Shaping a nanobody against 6-carboxytetrahydropterin synthase

The target, 6-carboxytetrahydropterin synthase from Sarcina (possibly just one domain of it): MNYQYKFKFYVSARHYSNIAGTPTILHPHTWELTLLLTTSNNQLIQFSYLESKISQYLKNFEQKSLNTLEVFINKNCTTEDIAYTFFEDLSNVVLKDDIVLDCLELSENPTRTFIVKR

The starting nanobody, numbered sequentially rather than by an antibody scheme: QVQLQESGGGLVQAGGSLRLSCAASGSTSIFIVMGWYRQAPGKQRELVAHSDNSGYIDYADSVKGRFTISRDNAKNTVYLQMNSLKPEDTAVYYCNANGFGSRGKNEHYWGQGTQVTVSS

The predicted pose of the binder on its target:
Amino acid sequence: MNYQYKFKFYVSARHYSNIAGTPTILHPHTWELTLLLTTSNNQLIQFSYLESKISQYLKNFEQKSLNTLEVFINKNCTTEDIAYTFFEDLSNVVLKDDIVLDCLELSENPTRTFIVKR
Amino acid sequence: QVQLQESGGGLVQAGGSLRLSCAASGSTSIFIVMGWYRQAPGKQRELVAHSDNSGYIDYADSVKGRFTISRDNAKNTVYLQMNSLKPEDTAVYYCNANGFGSRGKNEHYWGQGTQVTVSS
């Protein structure tokens, strides 16, 4: 029997990207994040503890112009680039508690979701 | 090779005004965002204001109503009008430009900084 924890978060920020050779302007999005996490040995953990750690990481992006952040230099700053960055960074954040981030889903609107899986 | 050159810093009494300028040279890049950051002694560099090429403007809460950013896209120049200056505005002010570089990747460029000192 396998257990996973599922969390949803929202990040509101601005970005620009190069879509099919046409640059966008700096514009706002609210992204929905869905995270699936596995604890060591199916150990139970409080939801509020995990939520707090993840929220603390995501606060660094809230209401920012993402392209101006160091972590997004040398990227196109698309939803895919953002999802990959969040996946790598959050994987490291939760690994300190022996928790594995299995999947991150990032949606800029209800019809499009980019998924990063282990 | 892109170079950003700040000018207009100096010493001013509290309540006074300064106007900073930053001109970009050597650029074939499109700058989407241009703006100003500042770093006071012992503090981290913080955003003061930035403006994009379509008229979006963002200010730090601490400068809203006192500072005005503007840009001249034809000259690749960004300005910061600083009014009602306070001692806490004392910092090195850095120009920053963000845009697409080679192959459409997000890049940023920094100036060397100009000192602003506000005496009480």

The site is mostly loops. Target Y16, N18 and P23 to L26 form one part, beside the strand residue R14. The other runs from S65 to N76 and includes the helical N67, T68, E70 and F72. At the start, the binder's CDR1 rests on Y16, its CDR2 meets R14, L26 and S65, and its CDR3 reaches from Y16 across to K75. Every structure and every effect on binding here is computed, not measured. Each mutant is built on the best design so far, the incumbent, and compared with it.

The first mutant, D52->M/N106->L, is predicted to weaken binding greatly. In CDR2, D52 lies against target L26. In CDR3, N106 hydrogen-bonds to target Y16 and the backbone of N67 and F72, while its main chain pairs with N74 and K75. Leucine cannot make side-chain hydrogen bonds, a likely cost, but the mutant has no reliable pose and the two changes cannot be separated.

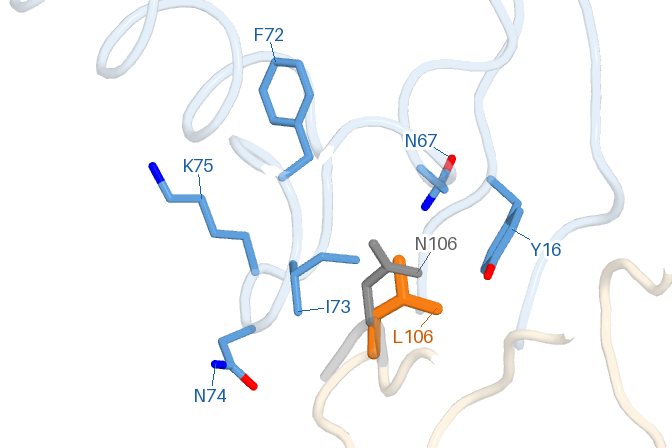
N106->L overlaid on the incumbent's pose near target Y16, N67 and F72, with the old side chain gray, the new one orange and target residues blue. The close-ups each come from a single predicted structure, whose polar contacts are dashed; a bond that most other predictions lack is treated as absent in the text.

F100->E/G104->F, both in CDR3, is expected to reduce affinity. F100 covers target Y16, S17, N18 and P23, whereas G104 only grazes N18. The model cannot place this mutant with confidence. A charge on that surface may be unwelcome, as may a large ring replacing a flexible glycine.

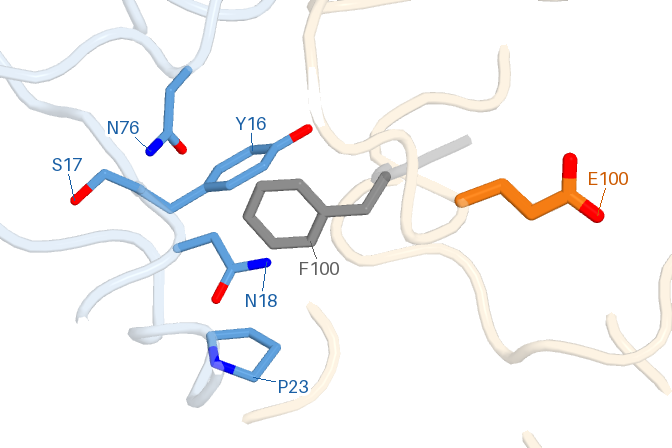
F100->E overlaid on the incumbent's pose beside target Y16, N18 and P23.

With N106->R alone, the modelled interface deteriorates sharply, and no dependable pose remains. Arginine donates hydrogen bonds, but it is long and charged. The inference is that polarity is not enough: reaching the target backbone here takes the short amide of asparagine.

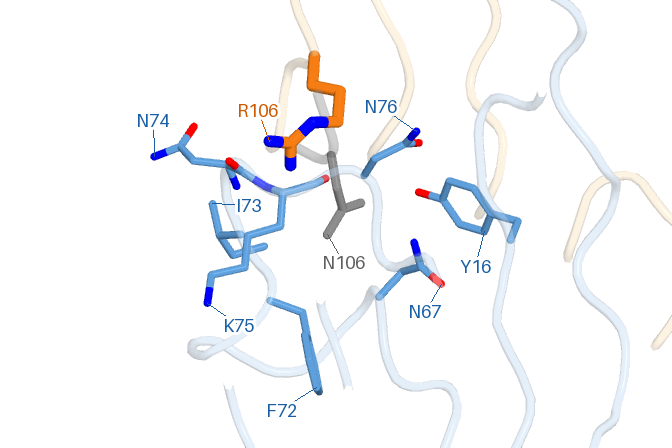
N106->R overlaid on the incumbent's pose among target Y16, N67 and F72 to N76.

I32->L in CDR1 is predicted to be harmless, though no help. Leucine keeps isoleucine's contact with target Y16 and adds P23, while binder H50 loses its hydrogen bond to target S65. Gain and loss may cancel, and the starting design remains the incumbent.

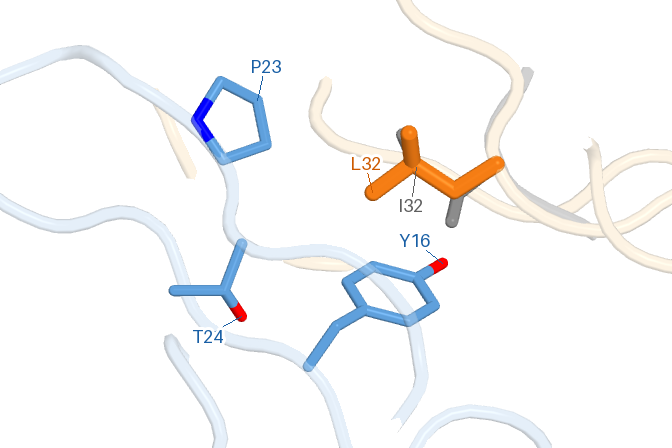
I32->L beside target Y16, P23 and T24.

I32->D/G99->R/G104->N is far less likely to bind, by the model, which finds no convincing pose. Binder I32 packs against target Y16, and G99 bonds to that tyrosine through its backbone. A carboxylate is a poor substitute for a greasy contact, and replacing two glycines may restrict CDR3, but any of the three could be responsible.

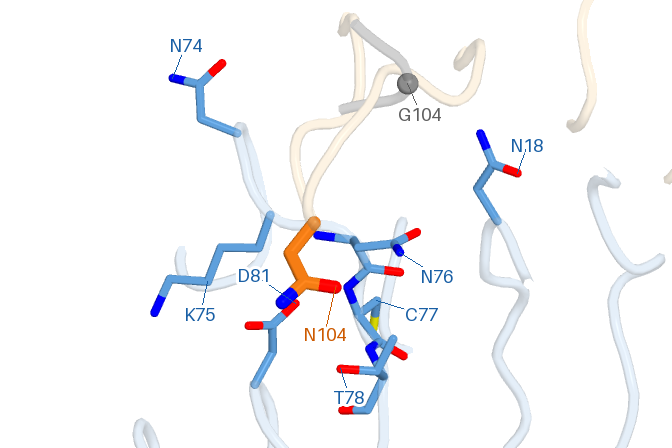
G104->N overlaid on the incumbent's pose near target N18 and N74 to N76.

F100->H/K105->R/H108->T, all in CDR3, leaves predicted affinity about level and is not kept. Histidine's ring covers the same target residues as phenylalanine's. Arginine gives up lysine's contact with target K75 but bonds to the backbone of N74. Threonine stays on target I73 without the hydrogen bond H108 made to E70. These positions seem to allow some variety.

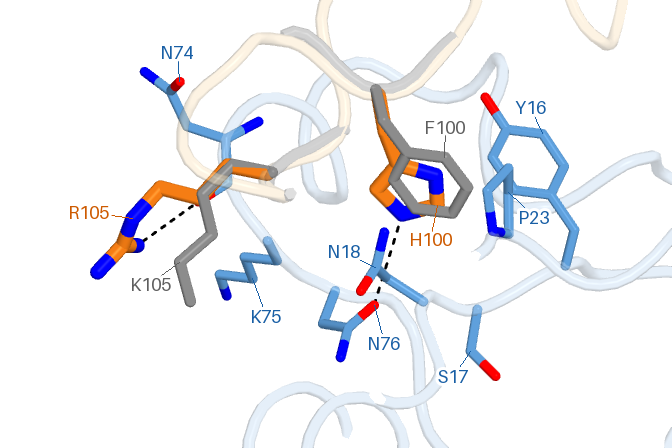
F100->H/K105->R with target Y16, N18, P23, N74 and K75.

For N98->S/N106->I, the model expects a steep fall in affinity and offers no trustworthy pose. In the incumbent, both CDR3 asparagines bond to the backbone of target N67, and N98 also touches T68. Serine may be too short to reach, and isoleucine has no polar side-chain atoms.

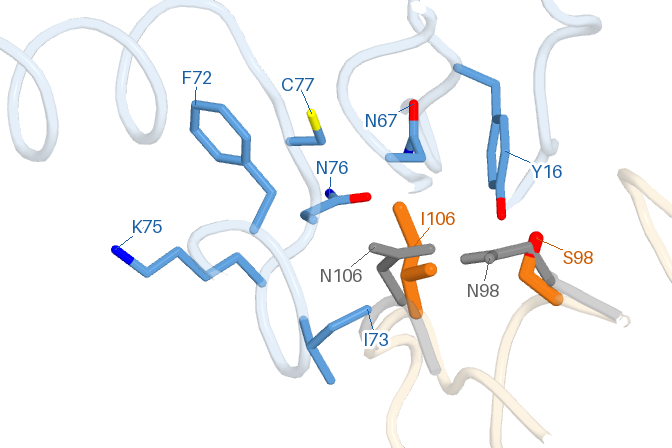
N98->S/N106->I overlaid on the incumbent's pose around target Y16, N67 and F72.

I32->M is predicted to strengthen binding and becomes the incumbent. Methionine lies on target P23 as well as Y16. Elsewhere, binder S54 gains a hydrogen bond to target R14, and H50 loses its bond to S65. Since leucine also reached P23 without benefit, that contact alone is no explanation. Perhaps the flexible, unbranched chain lets CDR2 settle better against R14.

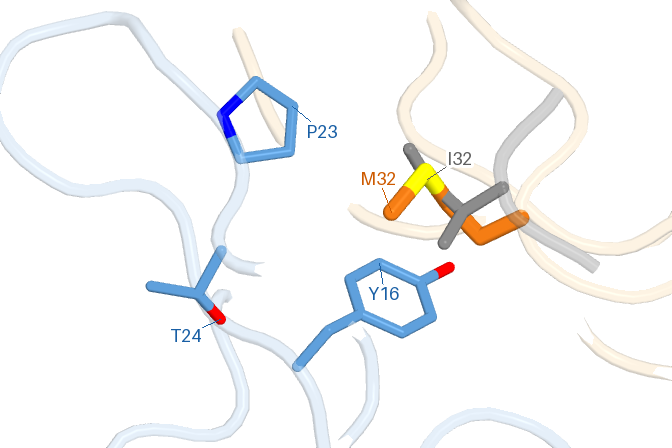
I32->M beside target Y16, P23 and T24.

H50->L/F100->I/G104->T is predicted to be very harmful. In the new incumbent, H50 of CDR2 rests on target T68, F100 extends to N76, and G104 still brushes N18. Two flat rings are lost and two beta-branched residues enter CDR3, which might distort the loop. Without a credible pose, the cause stays open.

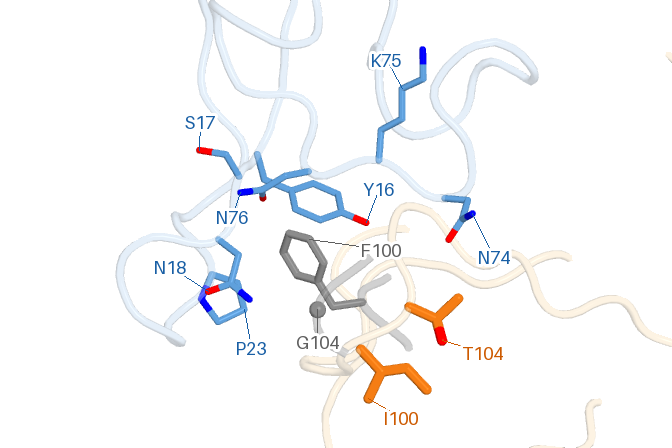
F100->I/G104->T overlaid on the incumbent's pose near target Y16, N18, P23 and N76.

Y56->W in CDR2 makes little difference to the modelled interface, so tyrosine stays. Either ring lies against target R14. Aromatic faces suit arginine, but the larger one finds no additional partner.

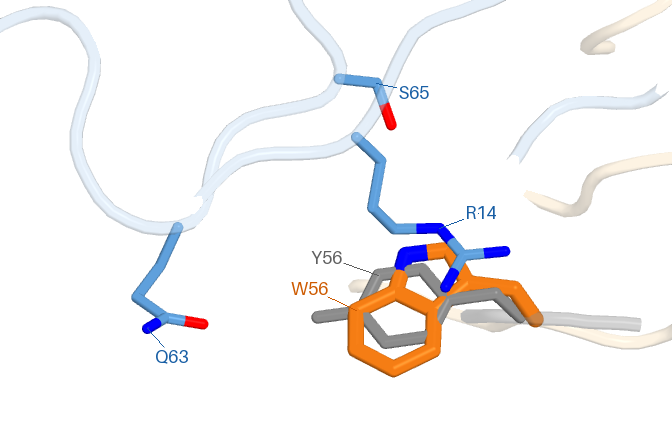
Y56->W with target R14, Q63 and S65.

N106->F is expected to reduce affinity severely, and the pose becomes uncertain. The ring cannot reproduce asparagine's side-chain bonds to the backbone of target N67 and F72, and its bulk may also disturb the main-chain pairing with N74 and K75.

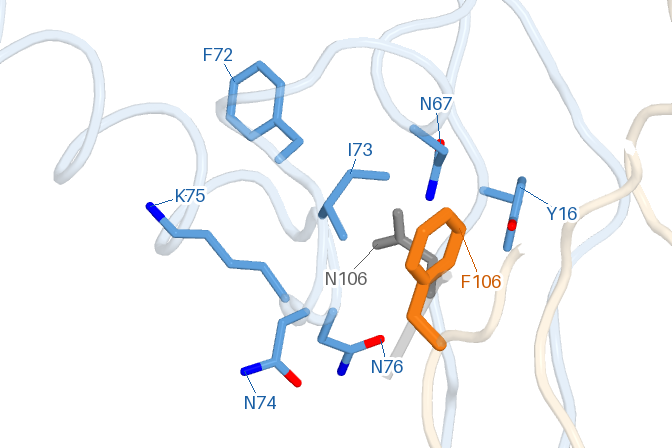
N106->F overlaid on the incumbent's pose among target Y16, N67 and F72 to N76.

G99->Q is predicted to be neutral and is not carried forward. The hydrogen bond to target Y16 comes from the binder's backbone, so glutamine preserves it while adding no contact of its own. Glycine is evidently not required here.

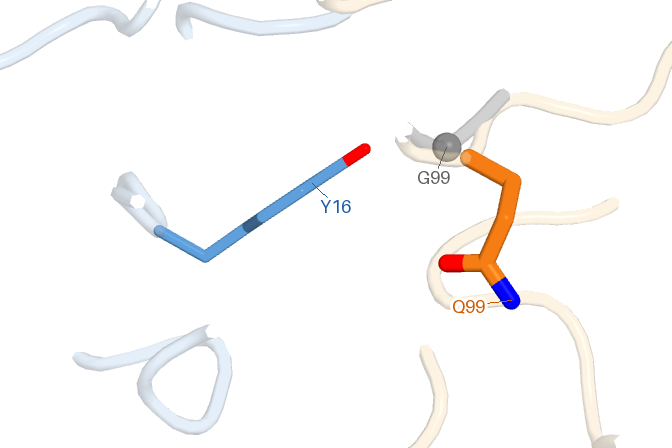
G99->Q beside target Y16.

Under D52->N/D58->G/N106->P, predicted binding weakens drastically, with no reliable pose. In this incumbent D52 forms a salt bridge with target R14, which neutral asparagine cannot do, while D58 of CDR2 only skims target Q63. Proline at 106 lacks both the side-chain amide and a backbone NH. Given the single changes there, it is the leading suspect.

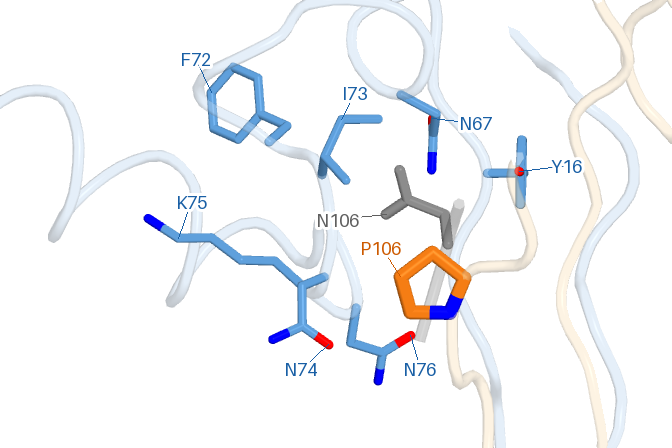
N106->P overlaid on the incumbent's pose among target Y16, N67 and F72 to N76.

D52->E/D58->F/F100->S is expected to enhance affinity, and all three changes join M32 in the incumbent. Glutamate keeps the salt bridge to target R14 and the contact with L26, and, being longer, also bonds to S65. F58 finds no steady partner. Serine trades phenylalanine's broad packing for a hydrogen bond to target N18, which the backbone of binder G104 now engages too. Binder H50 leaves target T68 and bonds to S65 again. The richer polar network plausibly explains the gain, though no one change can claim it.

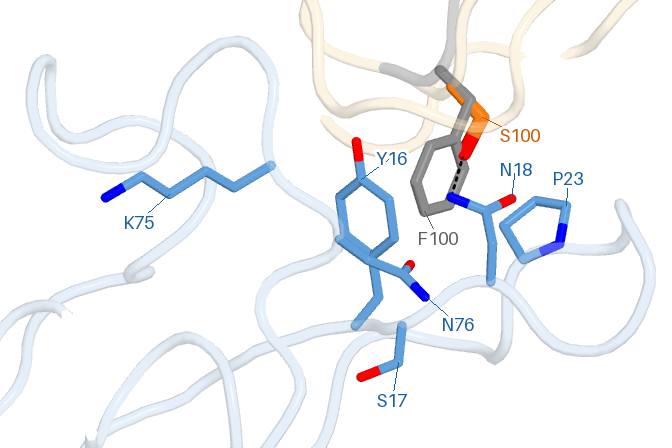
F100->S with target Y16, N18, P23 and N76.

The modelled interface deteriorates with N98->V/G104->T/H108->L. Valine still touches target Y16, N67 and T68, but loses the bonds N98 now makes to Y16 and the N67 backbone. T104 no longer bonds to target N18. Leucine lies on target T68, E70 and I73 without the bond H108 now makes to the T68 backbone. The bond from binder H50 to S65 also goes, as does the contact of binder K105 with K75. Packing seems a poor exchange for these hydrogen bonds.

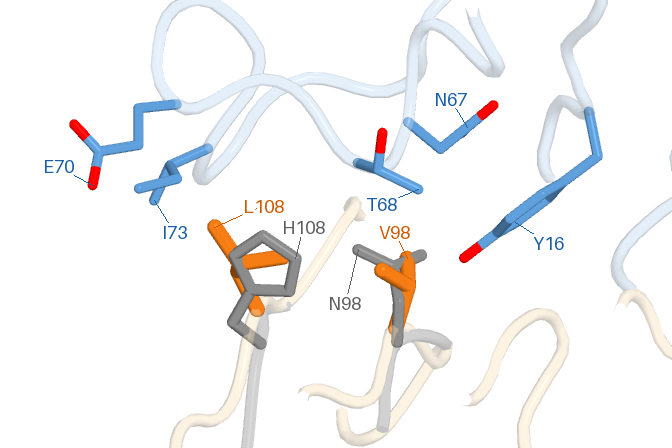
N98->V/H108->L with target Y16, N67, T68, E70 and I73.

S54->Y/G99->N/N106->H leaves the nanobody much less likely to bind, by the model. Tyrosine keeps serine's contact with target I25 but drops the bond to R14, while N99 retains the backbone bond to Y16. H106 bonds to the backbone of target N67 and K75, yet loses asparagine's bonds to Y16 and F72 and the main-chain pairing with N74 and K75. New bonds from framework Y37 to target T68 do not appear to compensate.

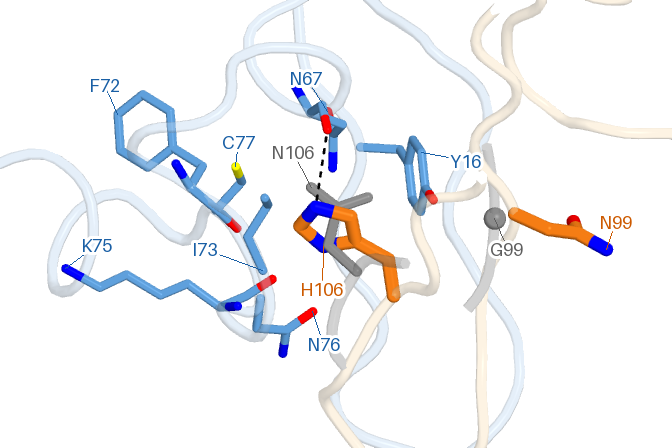
G99->N/N106->H with target Y16, N67, F72 and K75.

V33->I/K105->L is predicted to be helpful and becomes the incumbent. In CDR1, valine touches target T68, and the slightly larger isoleucine reaches L26 too. Leucine at 105 lies on target N74 and K75 as lysine did, but without a positive charge beside K75. Added packing or relieved repulsion could outweigh the two contacts lost, binder N98 with T68 and binder G104 with N18. Neither change is tested alone.

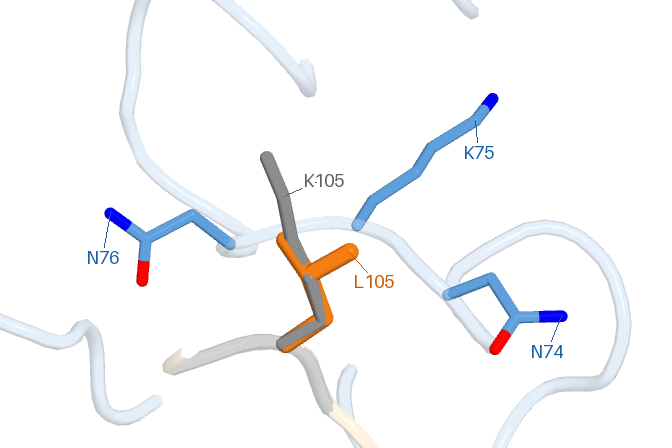
K105->L against target N74, K75 and N76.

That mutant is the best design overall, carrying I32->M/V33->I/D52->E/D58->F/F100->S/K105->L. It is predicted to bind far better than the start, although confidence in its interface is only moderate.

Its sequence: QVQLQESGGGLVQAGGSLRLSCAASGSTSIFMIMGWYRQAPGKQRELVAHSENSGYIFYADSVKGRFTISRDNAKNTVYLQMNSLKPEDTAVYYCNANGSGSRGLNEHYWGQGTQVTVSS

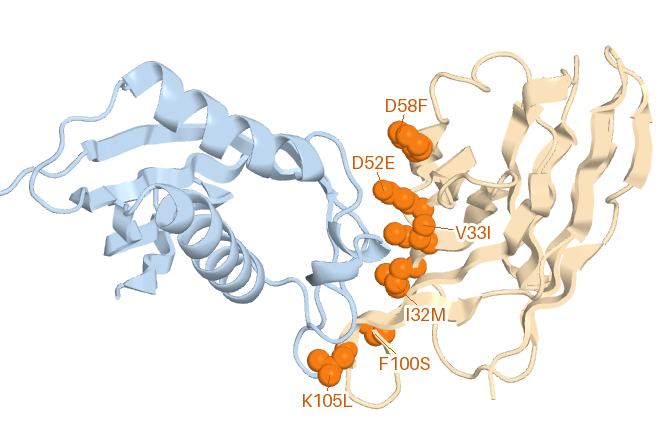
The whole final complex, target pale blue and binder pale orange, with side chains that differ from the start as orange spheres.

What does this target want? The predictions favor a polar core in CDR3: asparagine at binder 106, bonding to target Y16 and the backbone from N67 to K75, supported by N98 and the backbone of residue 99. In CDR2 they favor an acid at 52, with glutamate bridging target R14 and S65, alongside H50 at S65, a small hydroxyl at 54 and an aromatic ring at 56 against R14. Around these go nonpolar side chains: methionine at 32 on target Y16 and P23 and, on joint evidence only, isoleucine at 33 on L26 and T68 and leucine at 105 on N74 and K75. Position 100 needs no ring, as serine can serve there.

Above all, the predictions argue against replacing N106, since every mutant that does so fares far worse. Less firmly, because the changes come in groups, they discourage trading the hydrogen bonds of N98 and H108 for hydrophobic packing, putting an acid at 32 or 100, and giving G104 a side chain.